Client: The target is a y4mF family transcriptional regulator from Flavobacteriales, or possibly one domain of it: MTEKEKALLRFGMNFRKVRKSLGLSQDDVAANSDRLIKATISDTENGKRNIELTTLLDLAKGIGKPPMLLLDYDHNSDITIKDLK

The starting minibinder is: SLPAFMRRLLRKAAAGEDPQAVLRTGYELRRKLHDKRLRFKALRAAGEEVEQEPDDNEDDEDADPPMTEAQLDAMRRLVEAGRGAEFLRSLAQ

A model of the two together, with the target as the first chain:
């Protein structure tokens, strides 16, 4: 797994964690975002998509939180086989 | 079986949230998604590059078919009538 792939998965896992902690579905995030659809959010959470800065800002809008919250995690955490599900 | 969206509303009511507020918020959410899909469809017809849900999406626990205008209108009428608790109880049975 490349460093890029790990970085995308760490971001996606953290976004999923934050979204679930707020009780929000992926549809909730899509509805409150400007340009996101459910498929994009799902791909992001699974580390399948390298997102642009504007996507990061739109994800933050979708959950109603400052964008910095989406980067507040351990950027060097280990990736396990469970995390790839 | 119930759509995943409806199951989420039932879980919120079971967790103690006000059933009328749960139904109203759920309706507003589904209306927003519907209006966004129509807006994106119009933008694509005008030549804009916007995201589109895949047609052959795999079934997952969160997959819901788009609601029709008729379904949204029915949900709106339930919200306006204040019958959220009655409606959600009927779905739980």
């Amino acid at each position: 797994m490349t460093e890029k792939e790990k970085a995308l998965l760490r971001f996606g896992m953290n976004f999923r964690k934050v979204r679930k902690s707020l009780g929000l579905s992926q549809d909730d995030v899509a509805a409150n975002s400007d340009r996101l659809i459910k498929a994009t959010i799902s791909d992001t959470e699974n580390g399948k998509r390298n997102i642009e800065l504007t996507t990061l800002l739109d994800l933050a809008k979708g959950i109603g939180k400052p964008p910095m919250l989406l980067l507040d995690y351990d950027h060097n955490s280990d990736i396990t086989i469970k995390d790839l599900k | 079986s119930l759509p995943a969206f409806m199951r989420r509303l039932l879980r919120k009511a079971a967790a103690g949230e006000d059933p009328q507020a749960v139904l109203r918020t759920g309706y507003e959410l589904r209306r927003k998604l519907h209006d966004k899909r129509l807006r994106f469809k119009a933008l694509r017809a005008a030549g804009e590059e916007v995201e589109q849900e895949p047609d052959d999406n795999e079934d997952d626990e969160d997959a819901d078919p788009p609601m029709t205008e008729a379904q949204l209108d029915a949900m709106r009428r339930l919200v306006e009538a204040g019958r959220g608790a009655e409606f959600l109880r009927s779905l739980a049975q």

Consultant: All the structures and binding effects discussed here are computed predictions rather than measurements.

Client: In the first round, is Lys36Arg/Phe40Leu harmful or helpful to the binder?

Consultant: Very harmful, the predictions suggest. In the binder's second helix, Lys36 hydrogen-bonds to the backbone of target Ala30, Ser33 and Leu36 and to the Ser33 side chain, while Phe40 rests against target Arg35 and Ile37. The variant has no reliable binding mode, and either mutation could be responsible. The starting design remains the parent, the best so far, on which new mutations are made.

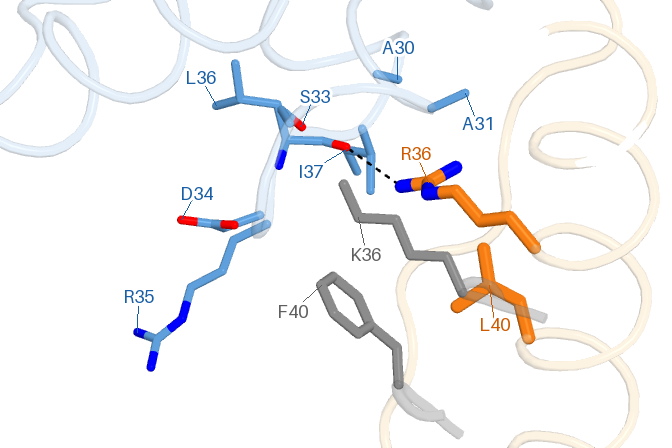
Lys36Arg/Phe40Leu, with old side chains in gray, new ones in orange, and target residues including Ala30, Ser33, Arg35 and Ile37 in blue. These views use one predicted model apiece and draw its polar contacts as dashes; the text follows the consensus of the predictions, so the two can differ.

Client: Can you tell me whether Leu29Arg improves affinity?

Consultant: No, predicted affinity drops. Binder Leu29, also in the second helix, lies against target Asp28 and Ala31. With arginine the complex is uncertain, so I can only infer that a long, charged side chain fits poorly here, despite the nearby aspartate.

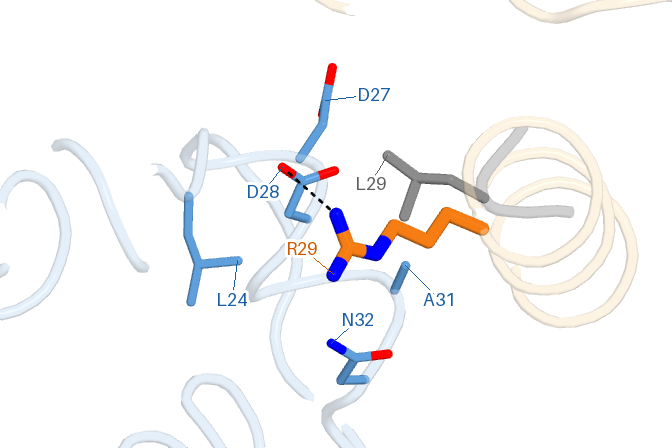
Leu29Arg beside target Asp27, Asp28 and Ala31.

Client: Is the Glu53Tyr variant worth synthesizing if my goal is tighter binding?

Consultant: Yes, likely worth it, as predicted binding improves. Glu53, in the binder's long loop, touches target Ile37 and hydrogen-bonds to the backbone of target Lys38 and Ala39. Tyrosine gives up those bonds but keeps the Ile37 contact, and binder Glu51 gains a hydrogen bond to target Thr40. An aromatic ring may be a better partner for the nonpolar isoleucine. This becomes the parent.

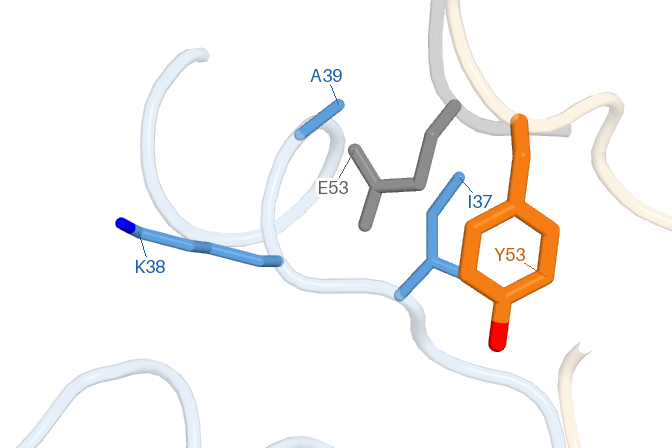
Glu53Tyr with target Ile37, Lys38 and Ala39.

Client: Does Lys32Arg/Tyr53Glu hurt or help?

Consultant: It is predicted to hurt. Binder position 32 trades contact with target Ala31 for a hydrogen bond to target Asn32. The restored Glu53 recovers its bonds to the target backbone, but binder Arg8, Glu49 and Glu51 lose hydrogen bonds to target Gly23, Arg35 and Thr40, respectively. Undoing the previous gain probably contributes, though the arginine's share is unknown. The parent keeps Lys32 and Tyr53.

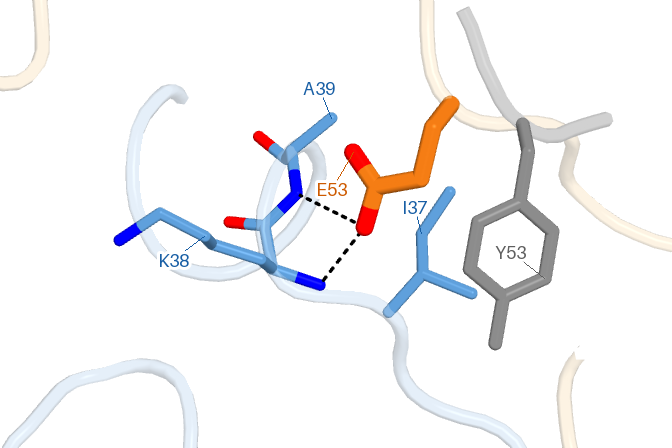
Tyr53Glu with target Ile37, Lys38 and Ala39.

Client: Would Arg8Thr/Leu29Val raise the affinity?

Consultant: Yes, modelled affinity improves, and both mutations carry forward. Arg8, in the binder's first helix, touches target Ser25 and bonds to the backbone of target Gly23, whereas threonine makes no lasting contact. Binder Leu29 lies against target Asp28, while valine only grazes target Asp27, Asp28 and Ala31. These thinner contacts don't explain the gain, and neither mutation can be credited alone.

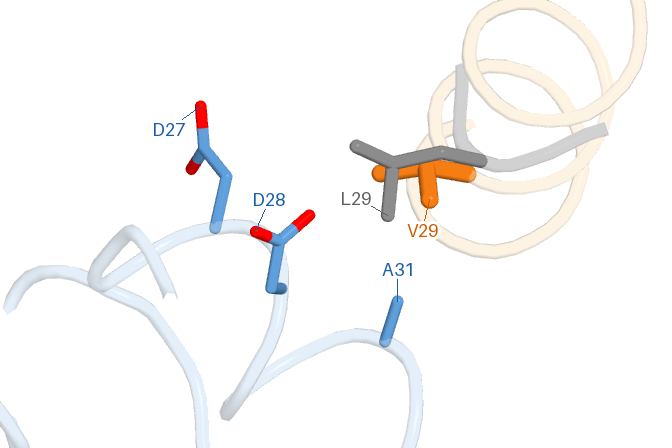
Leu29Val near target Asp27, Asp28 and Ala31.

Client: Is Asp60Tyr worth making for tighter binding?

Consultant: Yes, it is expected to bind better. Asp60 in the binder loop has no stable partner, but tyrosine reaches target Ala39 and Ser42, and the backbone of binder Glu61 gains a hydrogen bond to target Lys38. The ring plausibly supplies a broad surface that settles this stretch of loop onto the target. Tyr60 joins the parent.

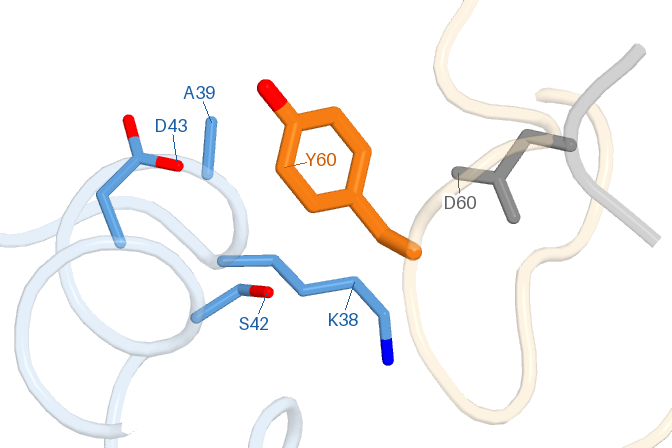
Asp60Tyr near target Lys38, Ala39 and Ser42, with the old binder superimposed on the new pose.

Client: Is Thr8Asn/Ala81Gly harmful or helpful?

Consultant: Helpful, going by the predictions, so both are kept. Neither binder position 8 nor position 81, in the third helix, holds onto the target before or after. Elsewhere, binder Val29 now settles against target Ala31, and binder Tyr60 against target Lys38. The benefit seems indirect, and I can't say which mutation provides it.

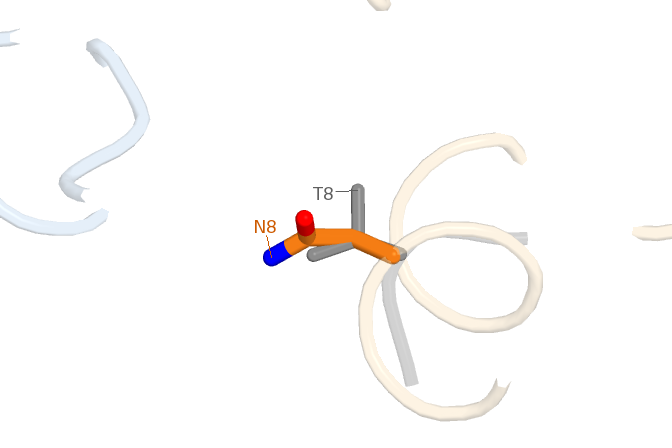
Thr8Asn, with no target residue near enough to show.

Client: Does Arg30Lys/Asp62Asn improve affinity?

Consultant: No, computed affinity drops sharply. Binder Arg30 both lies against target Asp27 and forms a salt bridge with it; lysine keeps only the bridge. Binder position 62 retains its backbone bond to target Lys38. Although binder Val29 gains contact with target Asp27, the loop's Tyr60 loses target Ser42, and its Glu61 loses target Arg19 and Gln26. Either mutation might be unsettling the loop, and neither is kept.

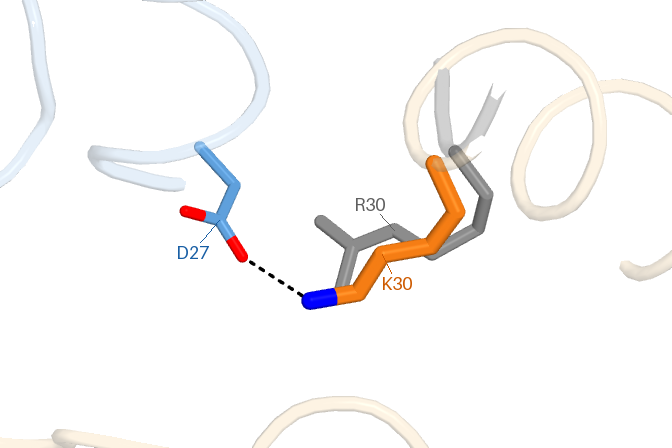
Arg30Lys facing target Asp27.

Client: Should I synthesize Glu61Ile if I want a tighter binder?

Consultant: No, it is predicted to bind far worse. Binder Glu61 forms a salt bridge with target Arg19, touches target Gln26 and bonds through its backbone to target Lys38. Isoleucine holds none of these. Binder Asp62 gains a salt bridge to that lysine, but binder Val29 and Tyr60 lose contacts. The glutamate seems to anchor the loop, outweighing any repulsion from nearby target Glu45.

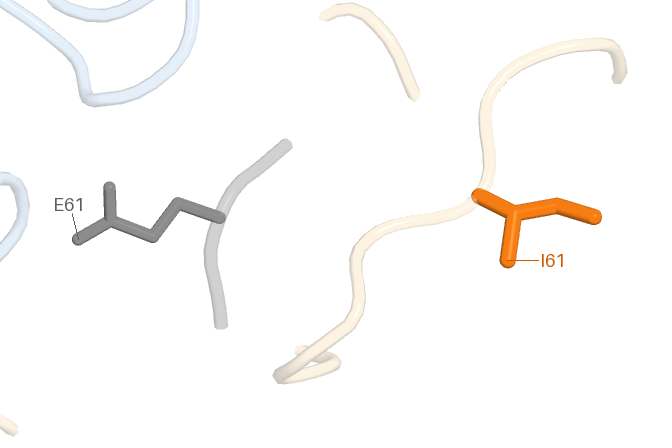
Glu61Ile, with the old binder superimposed on the new pose and no target residue close enough to draw.

Client: Would Lys36Trp help or harm?

Consultant: The prediction is for severe harm, with no dependable placement on the target. The flexible binder Lys36 ends in a small ammonium group that donates hydrogen bonds to target Ala30, Ser33 and Leu36. A bulky indole probably can't reproduce that arrangement.

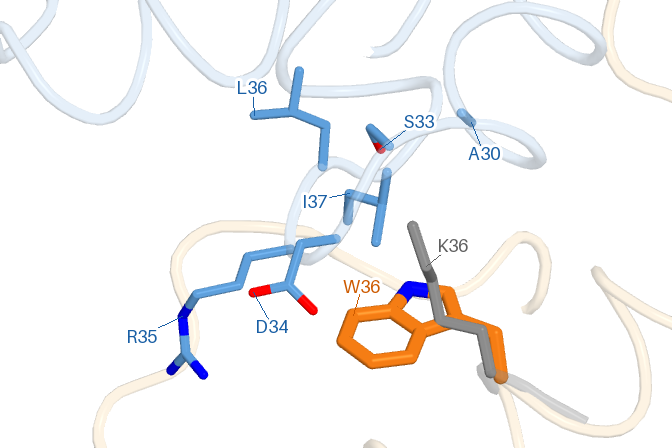
Lys36Trp overlaid on the parent's pose, near target Ala30, Ser33 and Leu36.

Client: Can you tell me whether Tyr53Asp strengthens binding?

Consultant: No, predicted binding weakens. Binder Tyr53 leans on target Ile37, whereas aspartate only brushes target Ile37, Lys38 and Ala39. Neighbouring binder Pro54 also loses its contact with target Ala39. Both acidic residues tried here trail tyrosine, which suggests that covering the isoleucine is what matters.

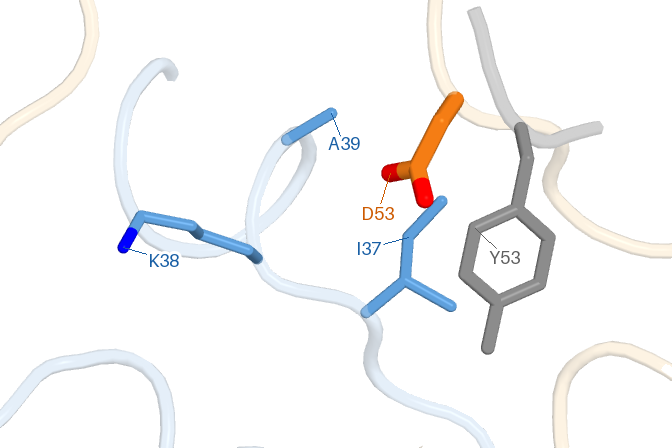
Tyr53Asp with target Ile37, Lys38 and Ala39.

Client: Is Glu51Gln worth synthesizing?

Consultant: No, its expected binding is much worse. Binder Glu51 touches target Ile37, hydrogen-bonds to target Thr40 and forms a salt bridge with target Arg49. Glutamine keeps the Ile37 and Thr40 interactions and even adds packing and a bond to the target backbone. But the salt bridge goes, and binder Tyr60 slips off target Lys38. Since the two side chains are similar in size, the charge is probably what counts.

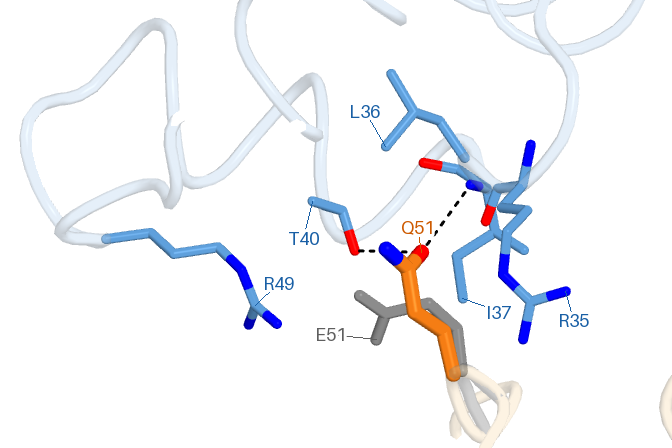
Glu51Gln among target Leu36, Ile37, Thr40 and Arg49.

Client: Is Val29Arg/Asp62Glu harmful or helpful?

Consultant: Very harmful, as modelled. The parent's Val29 touches target Ala31, and its Asp62 backbone bonds to target Lys38, but the variant has no trustworthy complex to compare. Arginine alone at position 29 is unfavorable in the starting design, which makes it a suspect here without clearing Asp62Glu.

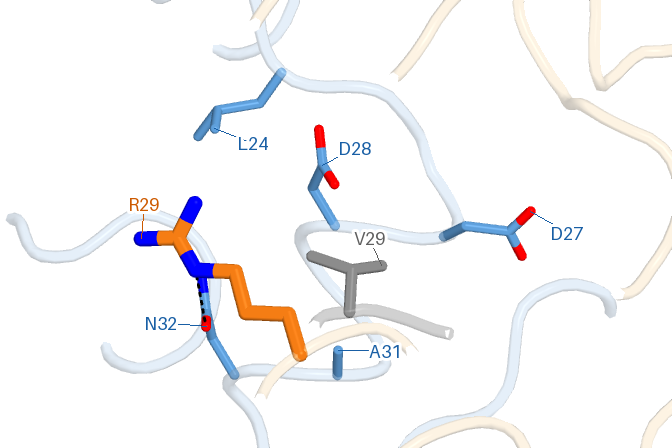
Val29Arg beside target Asp27, Asp28 and Ala31.

Client: Does affinity improve with Glu49Asp/Pro54Ile?

Consultant: No, predicted affinity falls steeply. In the parent's loop, the Glu49 backbone hydrogen-bonds to target Arg35, and Pro54 sits against target Ala39. The variant can't be placed with confidence, and this round alone doesn't separate shortening the acid from replacing the proline.

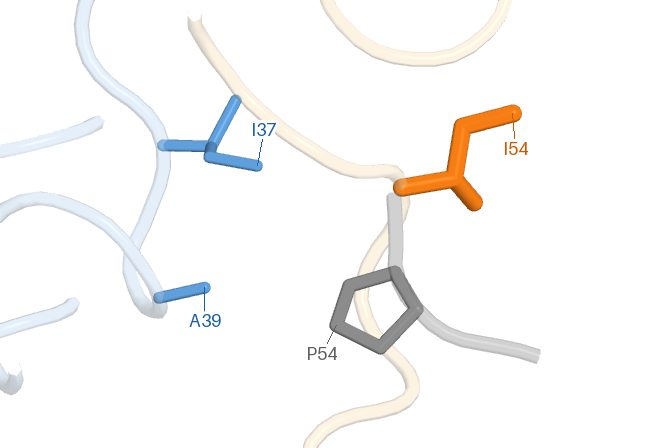
Pro54Ile near target Ile37 and Ala39, with the variant overlaid on the parent's pose.

Client: Would Lys12Ser be worth making?

Consultant: No, it is predicted to bind worse. Lys12, in the binder's first helix, only skims target Gly23 and Asp28, and serine has no persistent contact. Losing a loose attraction to the aspartate might matter, but such faint contacts offer little explanation.

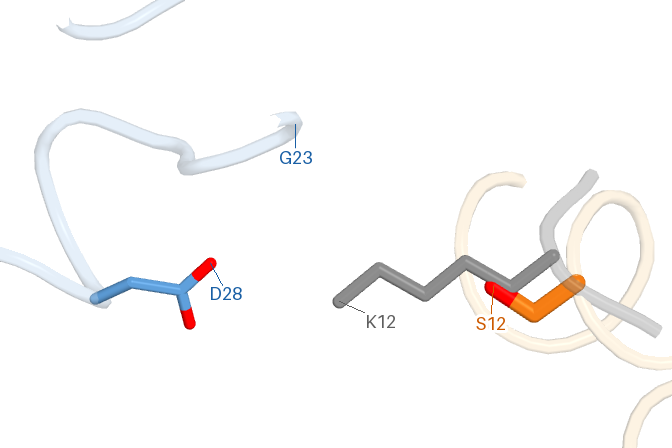
Lys12Ser near target Gly23 and Asp28.

Client: Does Pro54Ile on its own hurt or help?

Consultant: It hurts badly in the predictions. Where binder Pro54 meets target Ala39, isoleucine leaves no convincing bound arrangement. Both are nonpolar, so proline's restriction of the backbone may be what holds the loop in a useful shape. This mutation could account for the loss with Glu49Asp/Pro54Ile, though that doesn't show Glu49Asp to be harmless.

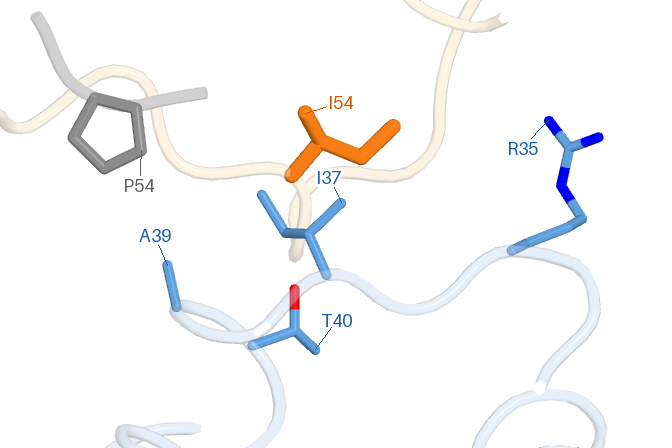
Pro54Ile overlaid on the parent's pose, with target Arg35, Ile37, Ala39 and Thr40.

Client: Can you tell me whether Arg30His/Glu61Asn improves affinity?

Consultant: No, computed affinity is far lower. Binder His30 still touches target Asp27 but lacks arginine's salt bridge, and binder Asn61 loses the glutamate's hold on target Arg19, Gln26 and Lys38. Binder Tyr60 also loses contacts, and additions such as a salt bridge from binder Asp64 to target Lys38 don't compensate. The pattern resembles Glu61Ile, although histidine may share the blame.

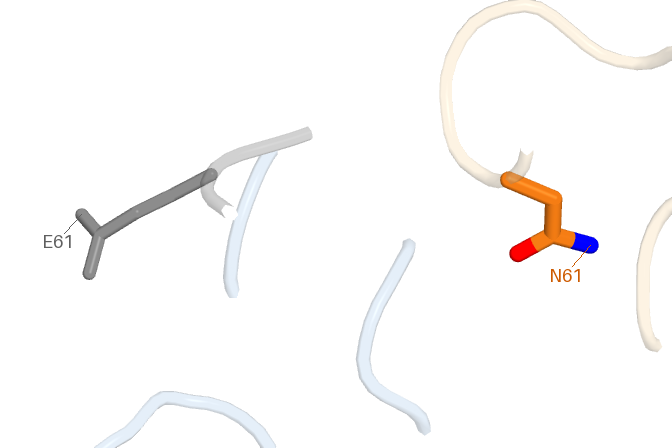
Glu61Asn, with the old binder superimposed on the new pose and no target residue within drawing range.

Client: Is Lys36His worth synthesizing for tighter binding?

Consultant: No, modelled binding is far worse, and no clear binding mode emerges. Histidine is shorter than lysine and mostly uncharged at neutral pH, so it likely can't replace the hydrogen bonds to target Ala30, Ser33 and Leu36.

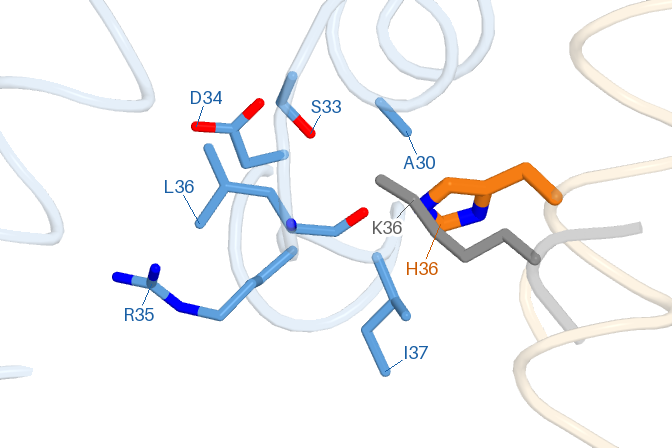
Lys36His near target Ala30, Ser33 and Leu36.

Client: Is Lys36Arg alone harmful or helpful?

Consultant: Very harmful, by prediction, and the complex is uncertain even with binder Phe40 intact. Arginine keeps the positive charge, so charge alone seems insufficient. Its broad, flat tip probably fits poorly among the oxygens of target Ala30, Ser33 and Leu36, which accept hydrogen bonds from lysine's compact tip. The parent is unchanged.

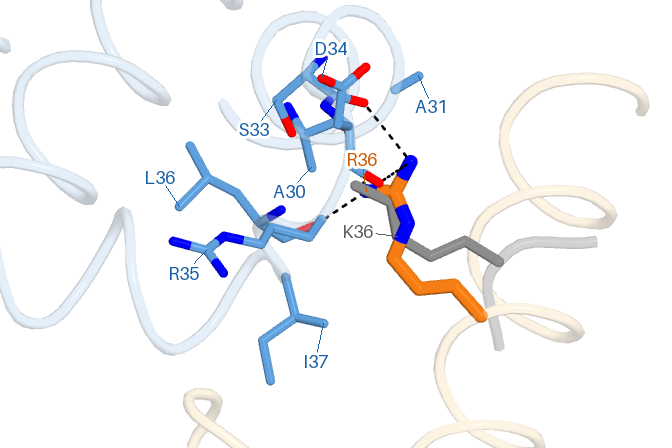
Lys36Arg near target Ala30, Ala31, Ser33 and Leu36.

Client: Which design is best overall?

Consultant: The one from the Thr8Asn/Ala81Gly round, which differs from the start by Arg8Asn/Leu29Val/Glu53Tyr/Asp60Tyr/Ala81Gly. It is predicted to bind far better than the starting design, with a confidently modelled interface. Its sequence is: SLPAFMRNLLRKAAAGEDPQAVLRTGYEVRRKLHDKRLRFKALRAAGEEVEQYPDDNEDYEDADPPMTEAQLDAMRRLVEGGRGAEFLRSLAQ

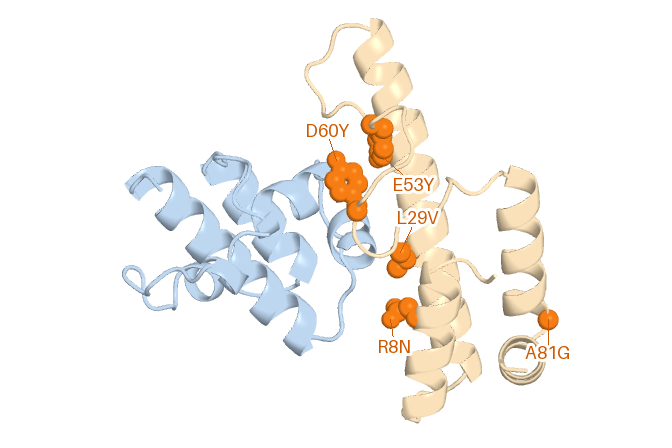
The whole final complex, with the target pale blue, the binder pale orange and side chains that differ from the start as orange spheres.

Client: What does this target want from a binder?

Consultant: On the binder's second helix, the predictions favor lysine at 36, donating hydrogen bonds where a target helix gives way to a loop. They also favor a modest nonpolar residue such as valine at 29, against target Ala31. Binder Arg30 pairs with target Asp27, while binder Lys32, Leu33 and Phe40 supply packing, though none of these is tested alone.

In the binder loop, they favor glutamates at 51 and 61 to pair with target Arg49 and Arg19, and proline at 54 against target Ala39. Tyrosine is preferred at 53, on target Ile37, and at 60, across target Lys38, Ala39 and Ser42.

They disfavor arginine, histidine or tryptophan at binder position 36, arginine at 29, serine at 12, acids at 53, isoleucine at 54 and neutral replacements for the glutamates at 51 and 61. Even swaps that look conservative, such as Lys36Arg and Glu51Gln, carry a large predicted cost.